# A minibinder on the strands of a DUF5017 protein

The surface this binder covers is a set of strands and adjoining loops on a DUF5017 domain-containing protein from Maribacter algarum. It mixes aromatic and small polar side chains with a few charges. The 90-residue binder meets it mainly through helix 2, helix 5 and the tail that follows.

Target sequence: MKTKIVRKIIQFSMLLVFVAFTQSCETEIPPEDPTPPKFSFQIHGDGFFHTFNQDTDFENIELRLKRGTTYNFTLAGSDDGGLERIQWIISNSSQIFIDVDITSPWTYTNTSTSSPTISWFGDSGNPLTGSVITGNFKTPPSTGFSNFQFNVADFGGEGRDPNYILKRLNIYTGSHQTRIINR

Starting binder: MSVEEIARFVLLVLAGGESGVASILFKPLFEHYPEAEKVLKEAIRRSGAKTDEEKIEAIADALEEKYPDFVKDAEKLVEVAKEILRRQGR

Here is the predicted structure of the unmutated complex.
Amino acid sequence: MKTKIVRKIIQFSMLLVFVAFTQSCETEIPPEDPTPPKFSFQIHGDGFFHTFNQDTDFENIELRLKRGTTYNFTLAGSDDGGLERIQWIISNSSQIFIDVDITSPWTYTNTSTSSPTISWFGDSGNPLTGSVITGNFKTPPSTGFSNFQFNVADFGGEGRDPNYILKRLNIYTGSHQTRIINR
Amino acid sequence: MSVEEIARFVLLVLAGGESGVASILFKPLFEHYPEAEKVLKEAIRRSGAKTDEEKIEAIADALEEKYPDFVKDAEKLVEVAKEILRRQGR
């Protein structure tokens, strides 16, 4: 009983801190943002789930996707001081098809002259700390290499330049189960 | 990161008042663990939890006991979720 009471007091204190944190709707631009932005790219399909983020060792891995397969994705970006952009660019790949319901301020560009790109751009006059989008993509029936580029940037803080993250995930689409391998 | 932090976001998803951000961020994870929503709702019900803190405790206990891999998979989401929810971008 006493251990449970102490645990409840600690949990209550943690809840109060969490509630106070989530109740703050800061409309003014913070005076400083020393931390870089963050992102997550979640993928689920073919019995596989994984979250890629800014700390993933992209240079030493390859994501192997199964051909002719539909995956669910979630793309999110965030920054303490205000987020300027979130972009997912699919390069060097024919026929990865993205199926997503686009709602402003998100955009999807897929033209004969550009790589398929999902983008979100923030408003420096009313900065938000982030956004999220979800959808599906389908791999082609053929094998091949491609990459997913993730470009995320803040507006910068007072007295400093914008921070950004640029990461490239190597992709190989083939006749195998979905998995991450080391290269 | 503690299982209780993850359980707080899970409670947002399970409570059914649509927090668009939490529901979207955790949706692929719940699709990967298709029984988890049902099991976690039942854990809350059986515990008799009435307050959000009691529900979080029930969720955390069930996650540790039955879904340690869910916890592992969820850890990378919480930092981004906290930032987004503080000033929602949706």
């Amino acid at each position: 009983m006493k251990t449970k009471i102490v645990r409840k007091i600690i949990q209550f204190s943690m809840l109060l801190v969490f509630v106070a944190f989530t109740q703050s709707c800061e409309t003014e631009i913070p005076p400083e943002d020393p931390t870089p932005p963050k992102f997550s790219f979640q993928i689920h399909g073919d019995g596989f789930f994984h979250t890629f983020n800014q700390d993933t060792d992209f240079e030493n891995i390859e994501l192997r996707l199964k051909r002719g397969t539909t995956y669910n994705f979630t793309l999110a970006g965030s920054d303490d001081g205000g987020l300027e952009r979130i972009q997912w660019i699919i390069s060097n790949s024919s026929q990865i098809f993205i199926d997503v319901d686009i709602t402003s301020p998100w955009t999807y560009t897929n033209t004969s002259t550009s790589s398929p790109t999902i983008s979100w751009f923030g408003d420096s006059g009313n900065p938000l700390t982030g956004s999220v989008i979800t959808g599906n993509f389908k791999t082609p029936p053929s094998t091949g290499f491609s990459n997913f580029q993730f470009n995320v940037a803040d507006f910068g803080g007072e007295g400093r330049d914008p921070n950004y993250i640029l990461k490239r995930l190597n992709i190989y689409t083939g006749s195998h189960q979905t998995r991450i391998i080391n290269r | 990161m503690s299982v209780e932090e993850i359980a707080r976001f899970v409670l947002l998803v399970l409570a059914g008042g649509e927090s668009g951000v939490a529901s979207i961020l955790f949706k692929p994870l719940f699709e990967h663990y298709p029984e988890a929503e049902k099991v976690l709702k039942e854990a809350i019900r059986r515990s008799g939890a009435k307050t959000d803190e009691e529900k979080i405790e029930a969720i955390a206990d069930a996650l540790e006991e039955k879904y340690p891999d869910f916890v592992k998979d969820a850890e990378k989401l919480v930092e981004v979720a906290k930032e987004i929810l503080r000033r929602q971008g949706r």

Every structure and binding outcome here is computed, and none is measured experimentally. Each design is compared with the incumbent, the best one up to that point.

## Helix 1 and the end of helix 5

The first design swaps E to Q at position 4, a helix 1 site with no lasting target contact. Predicted affinity is essentially unchanged, so the incumbent stays. The pose shifts, but Q4 finds no steady partner either, suggesting that this charge matters little.

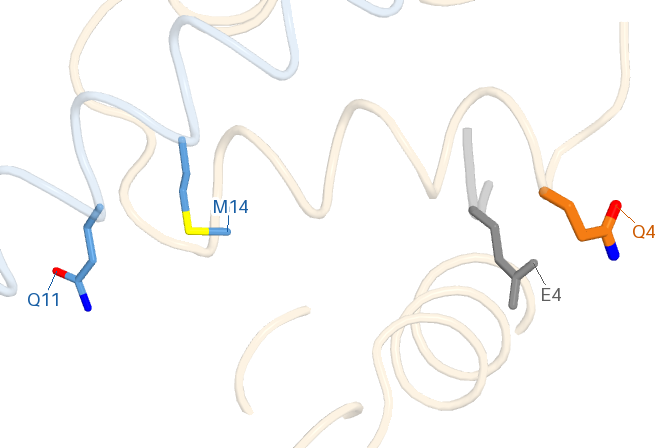
E to Q at position 4 with target Q11 and M14; close-ups show the old side chain in gray, the new in orange and target residues in blue. The close-ups each come from a single predicted structure, whose polar contacts are dashed; the text goes by what most predictions agree on, which may be fewer bonds.

Next comes I to K at position 84 in helix 5, where isoleucine rests on target G130. Predicted affinity decreases sharply, and the swap is dropped. No reliable pose emerges. Glycine leaves the target's backbone exposed for close packing, and a charge may be costly to bury there.

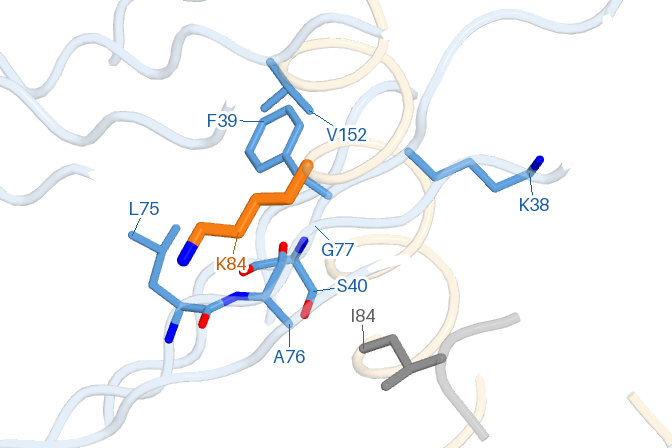
I to K at position 84, with target F39, A76 and G77.

R to K at position 86 replaces an arginine that hydrogen-bonds to the backbone of target D80. A large increase in predicted affinity makes this the incumbent. K86 forms a salt bridge with D80, and binder I84 gains a backbone hydrogen bond to target T129. The charge is the same, so relief from arginine's bulky tip may be what counts.

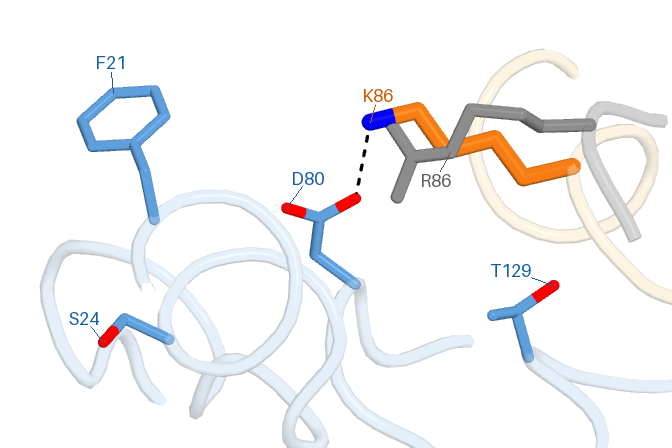
R to K at position 86, with target D80 and T129.

## Along helix 5

Leucine lies against target Q42 before the swap of L to H at position 77. Predicted affinity decreases steeply, and leucine stays. The complex cannot be placed with confidence; perhaps a rigid polar ring fits poorly where an aliphatic chain sat.

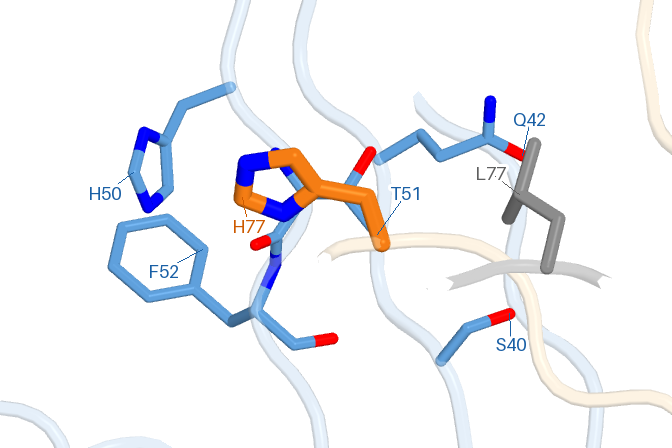
L to H at position 77, with target S40, Q42 and T51.

With K to P at position 76, the binder gives up a lysine that touches target T51 and hydrogen-bonds to its backbone. Predicted affinity increases, and proline is carried forward. P76 packs on target T51 and N53, with a backbone hydrogen bond to N53. Proline often disrupts helices, but here its compact ring may seat this stretch against the target.

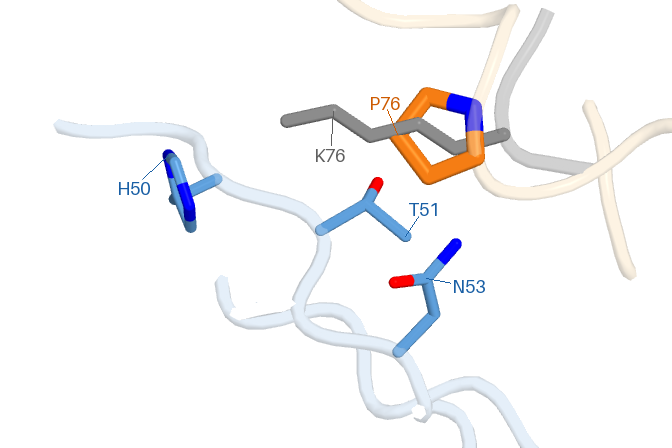
K to P at position 76, with target H50, T51 and N53.

I to V at position 84 trims the residue that meets target G130 and bonds through its backbone to T129. The design is discarded after a large decrease in predicted affinity. V84 still reaches G130, but the pose moves, the T129 bond goes, and binder P76 leaves target N53. Isoleucine's extra carbon may help set the helix's position.

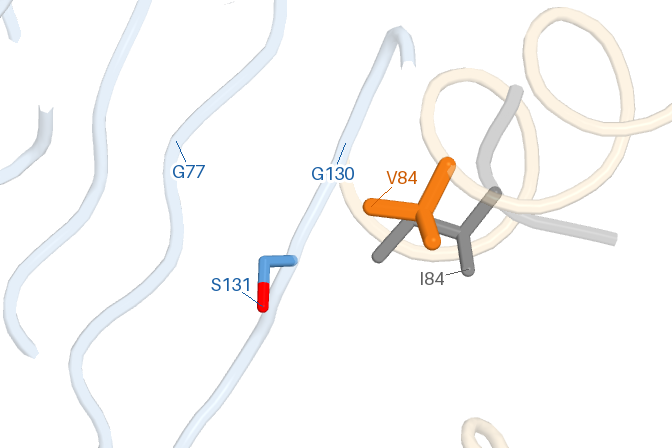
I to V at position 84, with target G77, G130 and S131.

## Helix 2 and the target's loops

In helix 2, P to Q at position 28 removes a proline lying on target F49. Predicted affinity increases, giving a new incumbent. Q28 hydrogen-bonds to target H44 and N72, which plausibly suits this polar patch better than proline can. The gain comes even though binder P76 loses its contacts with target N53.

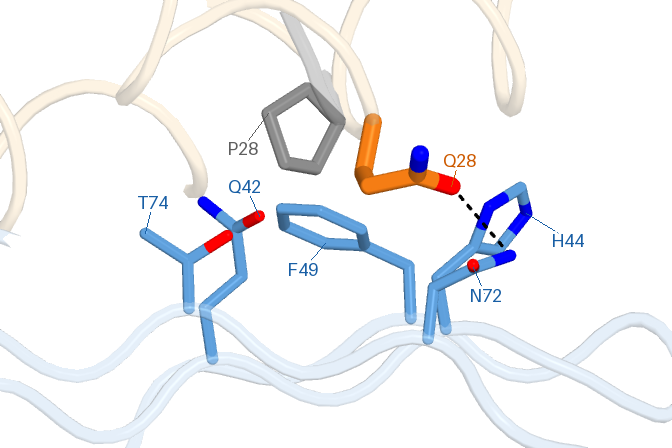
P to Q at position 28, with target H44, F49 and N72.

The next design combines H to D at position 32, I to L at position 84 and R to L at position 87. H32 contacts target H44 and F49, I84 meets target T129 through S131, and R87 runs along target N126 through T129. Predicted affinity decreases greatly, and none is kept. No dependable pose remains. Charge beside an aromatic ring, altered branching or lost arginine hydrogen bonds could each contribute.

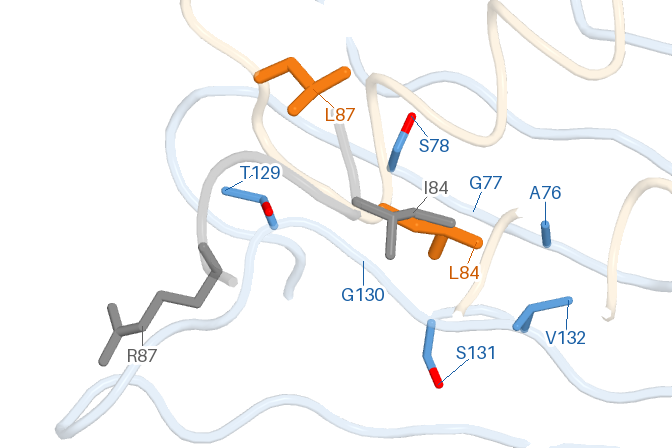
R to L at position 87 and I to L at position 84, with target T129, G130 and S131.

On its own, H to I at position 32 replaces the histidine that hydrogen-bonds to target H44 and leans on F49. Predicted affinity holds steady, and histidine remains. I32 packs against both residues, so covering them seems to matter more than the hydrogen bond.

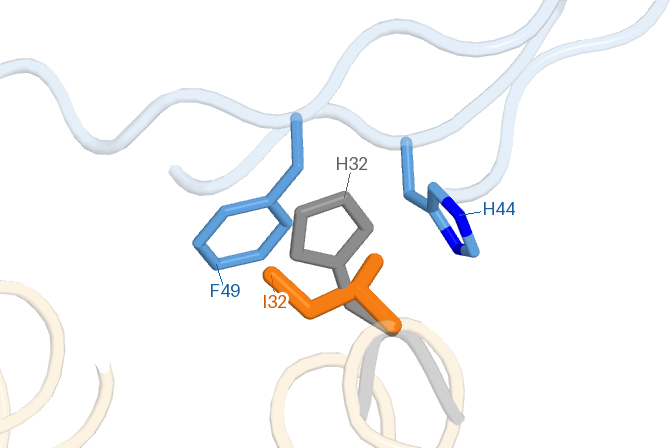
H to I at position 32, with target H44 and F49.

K to L at position 86 takes away the salt bridge to target D80. There is no appreciable change in predicted affinity, and the incumbent keeps lysine. L86 rests on target D80 and T129. Either packing compensates for the salt bridge, or the earlier gain came mostly from removing arginine.

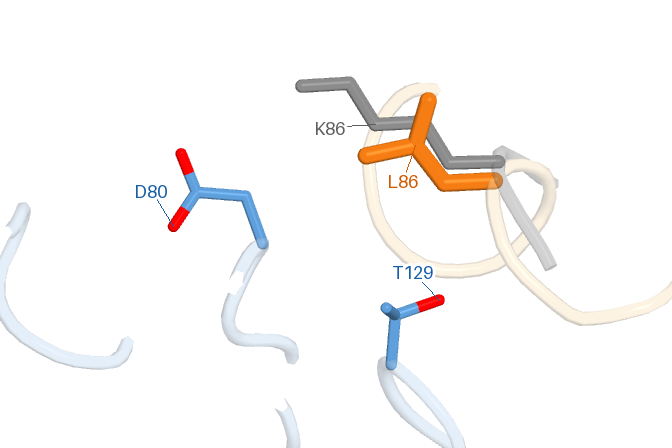
K to L at position 86, with target D80 and T129.

## The strands beneath both helices

Another design makes I to Q at position 24, E to Q at position 79 and E to M at position 83. I24 covers target V132 and T134, while E79 touches target K38. E83 forms a salt bridge with K38 and hydrogen bonds to target S78 and the D79 backbone. Predicted affinity decreases markedly, and the design is set aside. In a shifted pose, Q24 loses T134, Q79 only grazes K38, and M83 lacks those side-chain bonds. Removing both acids near a lysine may hurt, but no swap can be singled out.

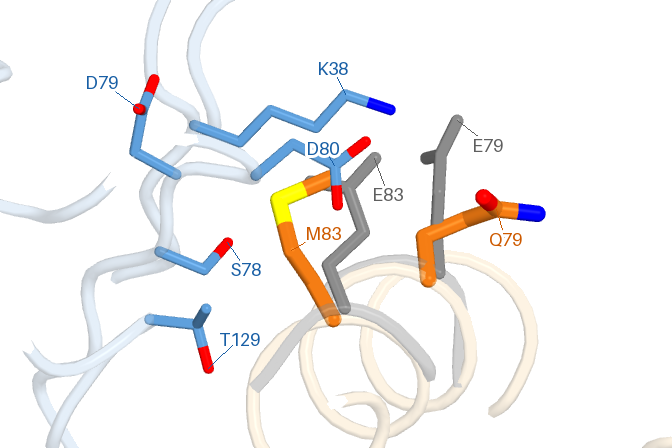
E to M at position 83 and E to Q at position 79, with target K38, S78 and D80.

P to G at position 76 removes the ring resting on target T51. Predicted affinity decreases, so proline stays. G76 merely brushes target S40 and N53. Lost packing and a floppier backbone are both plausible costs.

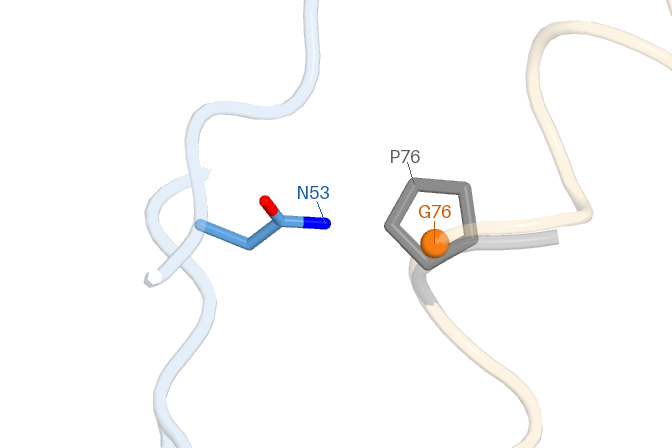
P to G at position 76, with target N53.

The isoleucine over target V132 and T134 is changed alone in I to Y at position 24. Predicted affinity decreases by a wide margin, and the incumbent stands. Y24 touches only V132, and binder Q28 loses its hydrogen bond to target H44. A large ring probably cannot reproduce isoleucine's fit across both residues.

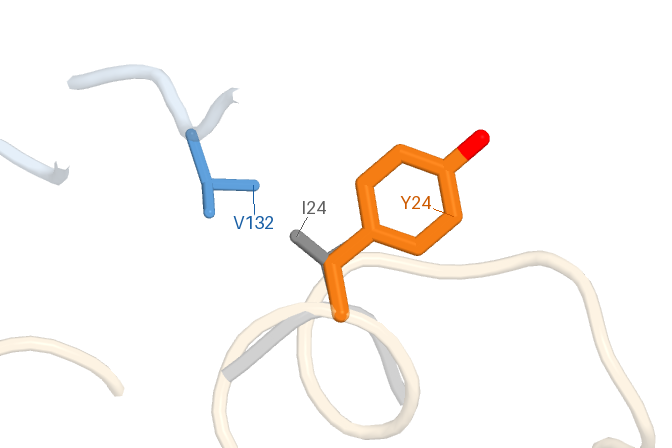
I to Y at position 24, with target V132.

## Around target Q42 and K38

R to E at position 45, D to Q at position 73 and L to M at position 77 arrive together. R45 in helix 3 has no steady target contact, D73 touches target F49, and L77 now lies on target T51. Predicted affinity increases, and all three enter the incumbent. Q73 adds packing on target H50 and hydrogen bonds with T51, M77 settles on target Q42, and E45 stays clear. The longer, neutral amide and flexible methionine may both fit better, though their contributions cannot be separated.

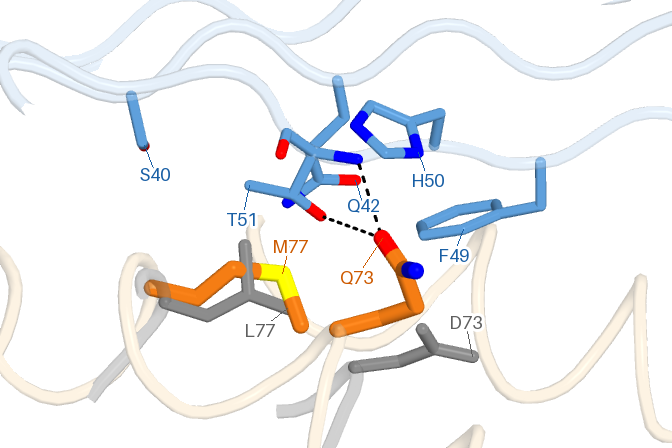
D to Q at position 73 and L to M at position 77, with target Q42, F49, H50 and T51.

E to T at position 83 shortens the residue that pairs with target K38 and sits near the like charge of D80. Predicted affinity is about level, and glutamate is retained. The pose shifts, T83 hydrogen-bonds to D80, and binder E79 takes over the K38 salt bridge. That handover may explain the tolerance, since the design that removed both acids had no such fallback.

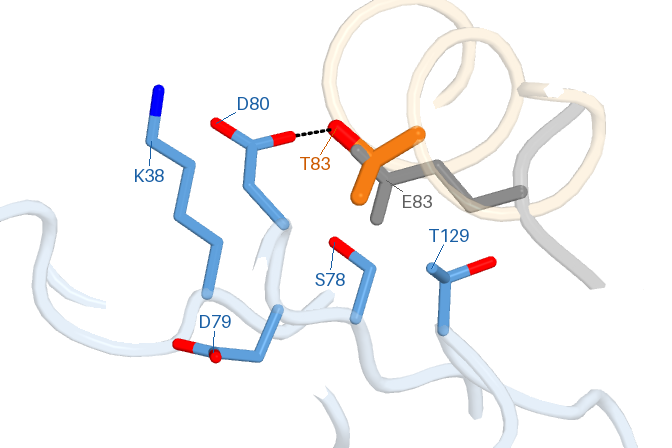
E to T at position 83, with target K38, S78 and D80.

L to I at position 25 is tried with Q to K at position 28 and E to L at position 57. L25 packs on target V132 and bonds through its backbone to Q42. Q28 hydrogen-bonds to target H44 and touches F49 and N72, while E57 in helix 4 has no steady contact. Predicted affinity decreases, and the swaps are dropped. I25 scarcely reaches Q42, K28 keeps H44 and N72 without the hydrogen bond, and L57 remains off the interface. The helix 2 losses are the likeliest cause, though neither is isolated.

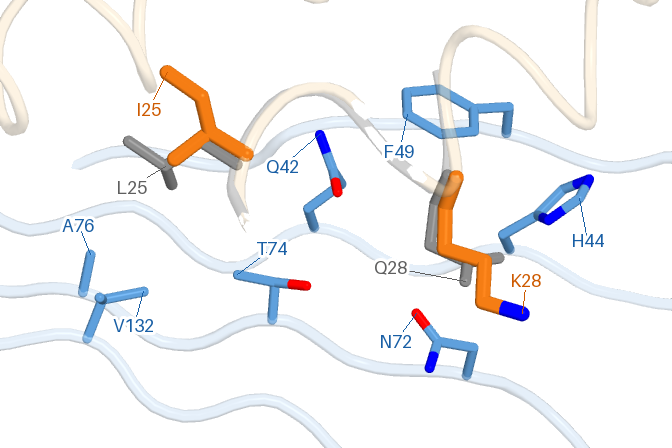
Q to K at position 28 and L to I at position 25, with target Q42, H44, N72 and V132.

## The whole interface

The best design carries Q28, E45, Q73, P76, M77 and K86. Its modelled interface is confident, and its predicted affinity is far above that of the start.

Final binder: MSVEEIARFVLLVLAGGESGVASILFKQLFEHYPEAEKVLKEAIERSGAKTDEEKIEAIADALEEKYPDFVKQAEPMVEVAKEILKRQGR

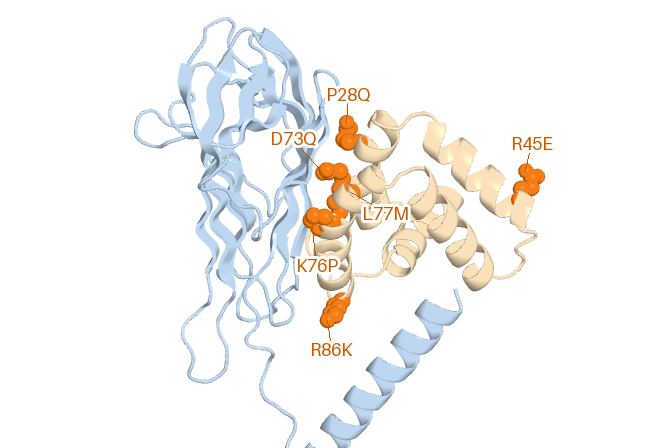
The final complex, with the target pale blue, the binder pale orange and side chains that differ from the start as orange spheres.

The predictions favor close aliphatic packing at two sensitive sites: binder I24 over target V132 and T134, and binder I84 against target G130. Elsewhere on helix 2, they favor glutamine at 28 beside target H44 and N72, and histidine or isoleucine at 32 over target F49. On helix 5, they favor proline at 76, with glutamine at 73 and methionine at 77 supported only as part of a combination. An acid within reach of target K38 appears useful, and lysine or leucine serves at 86. Binder L25, V80 and R87 also carry the interface, though none is tested alone.

The computed results argue against tyrosine at 24, glycine at 76, histidine at 77, lysine or valine at 84, and arginine at 86.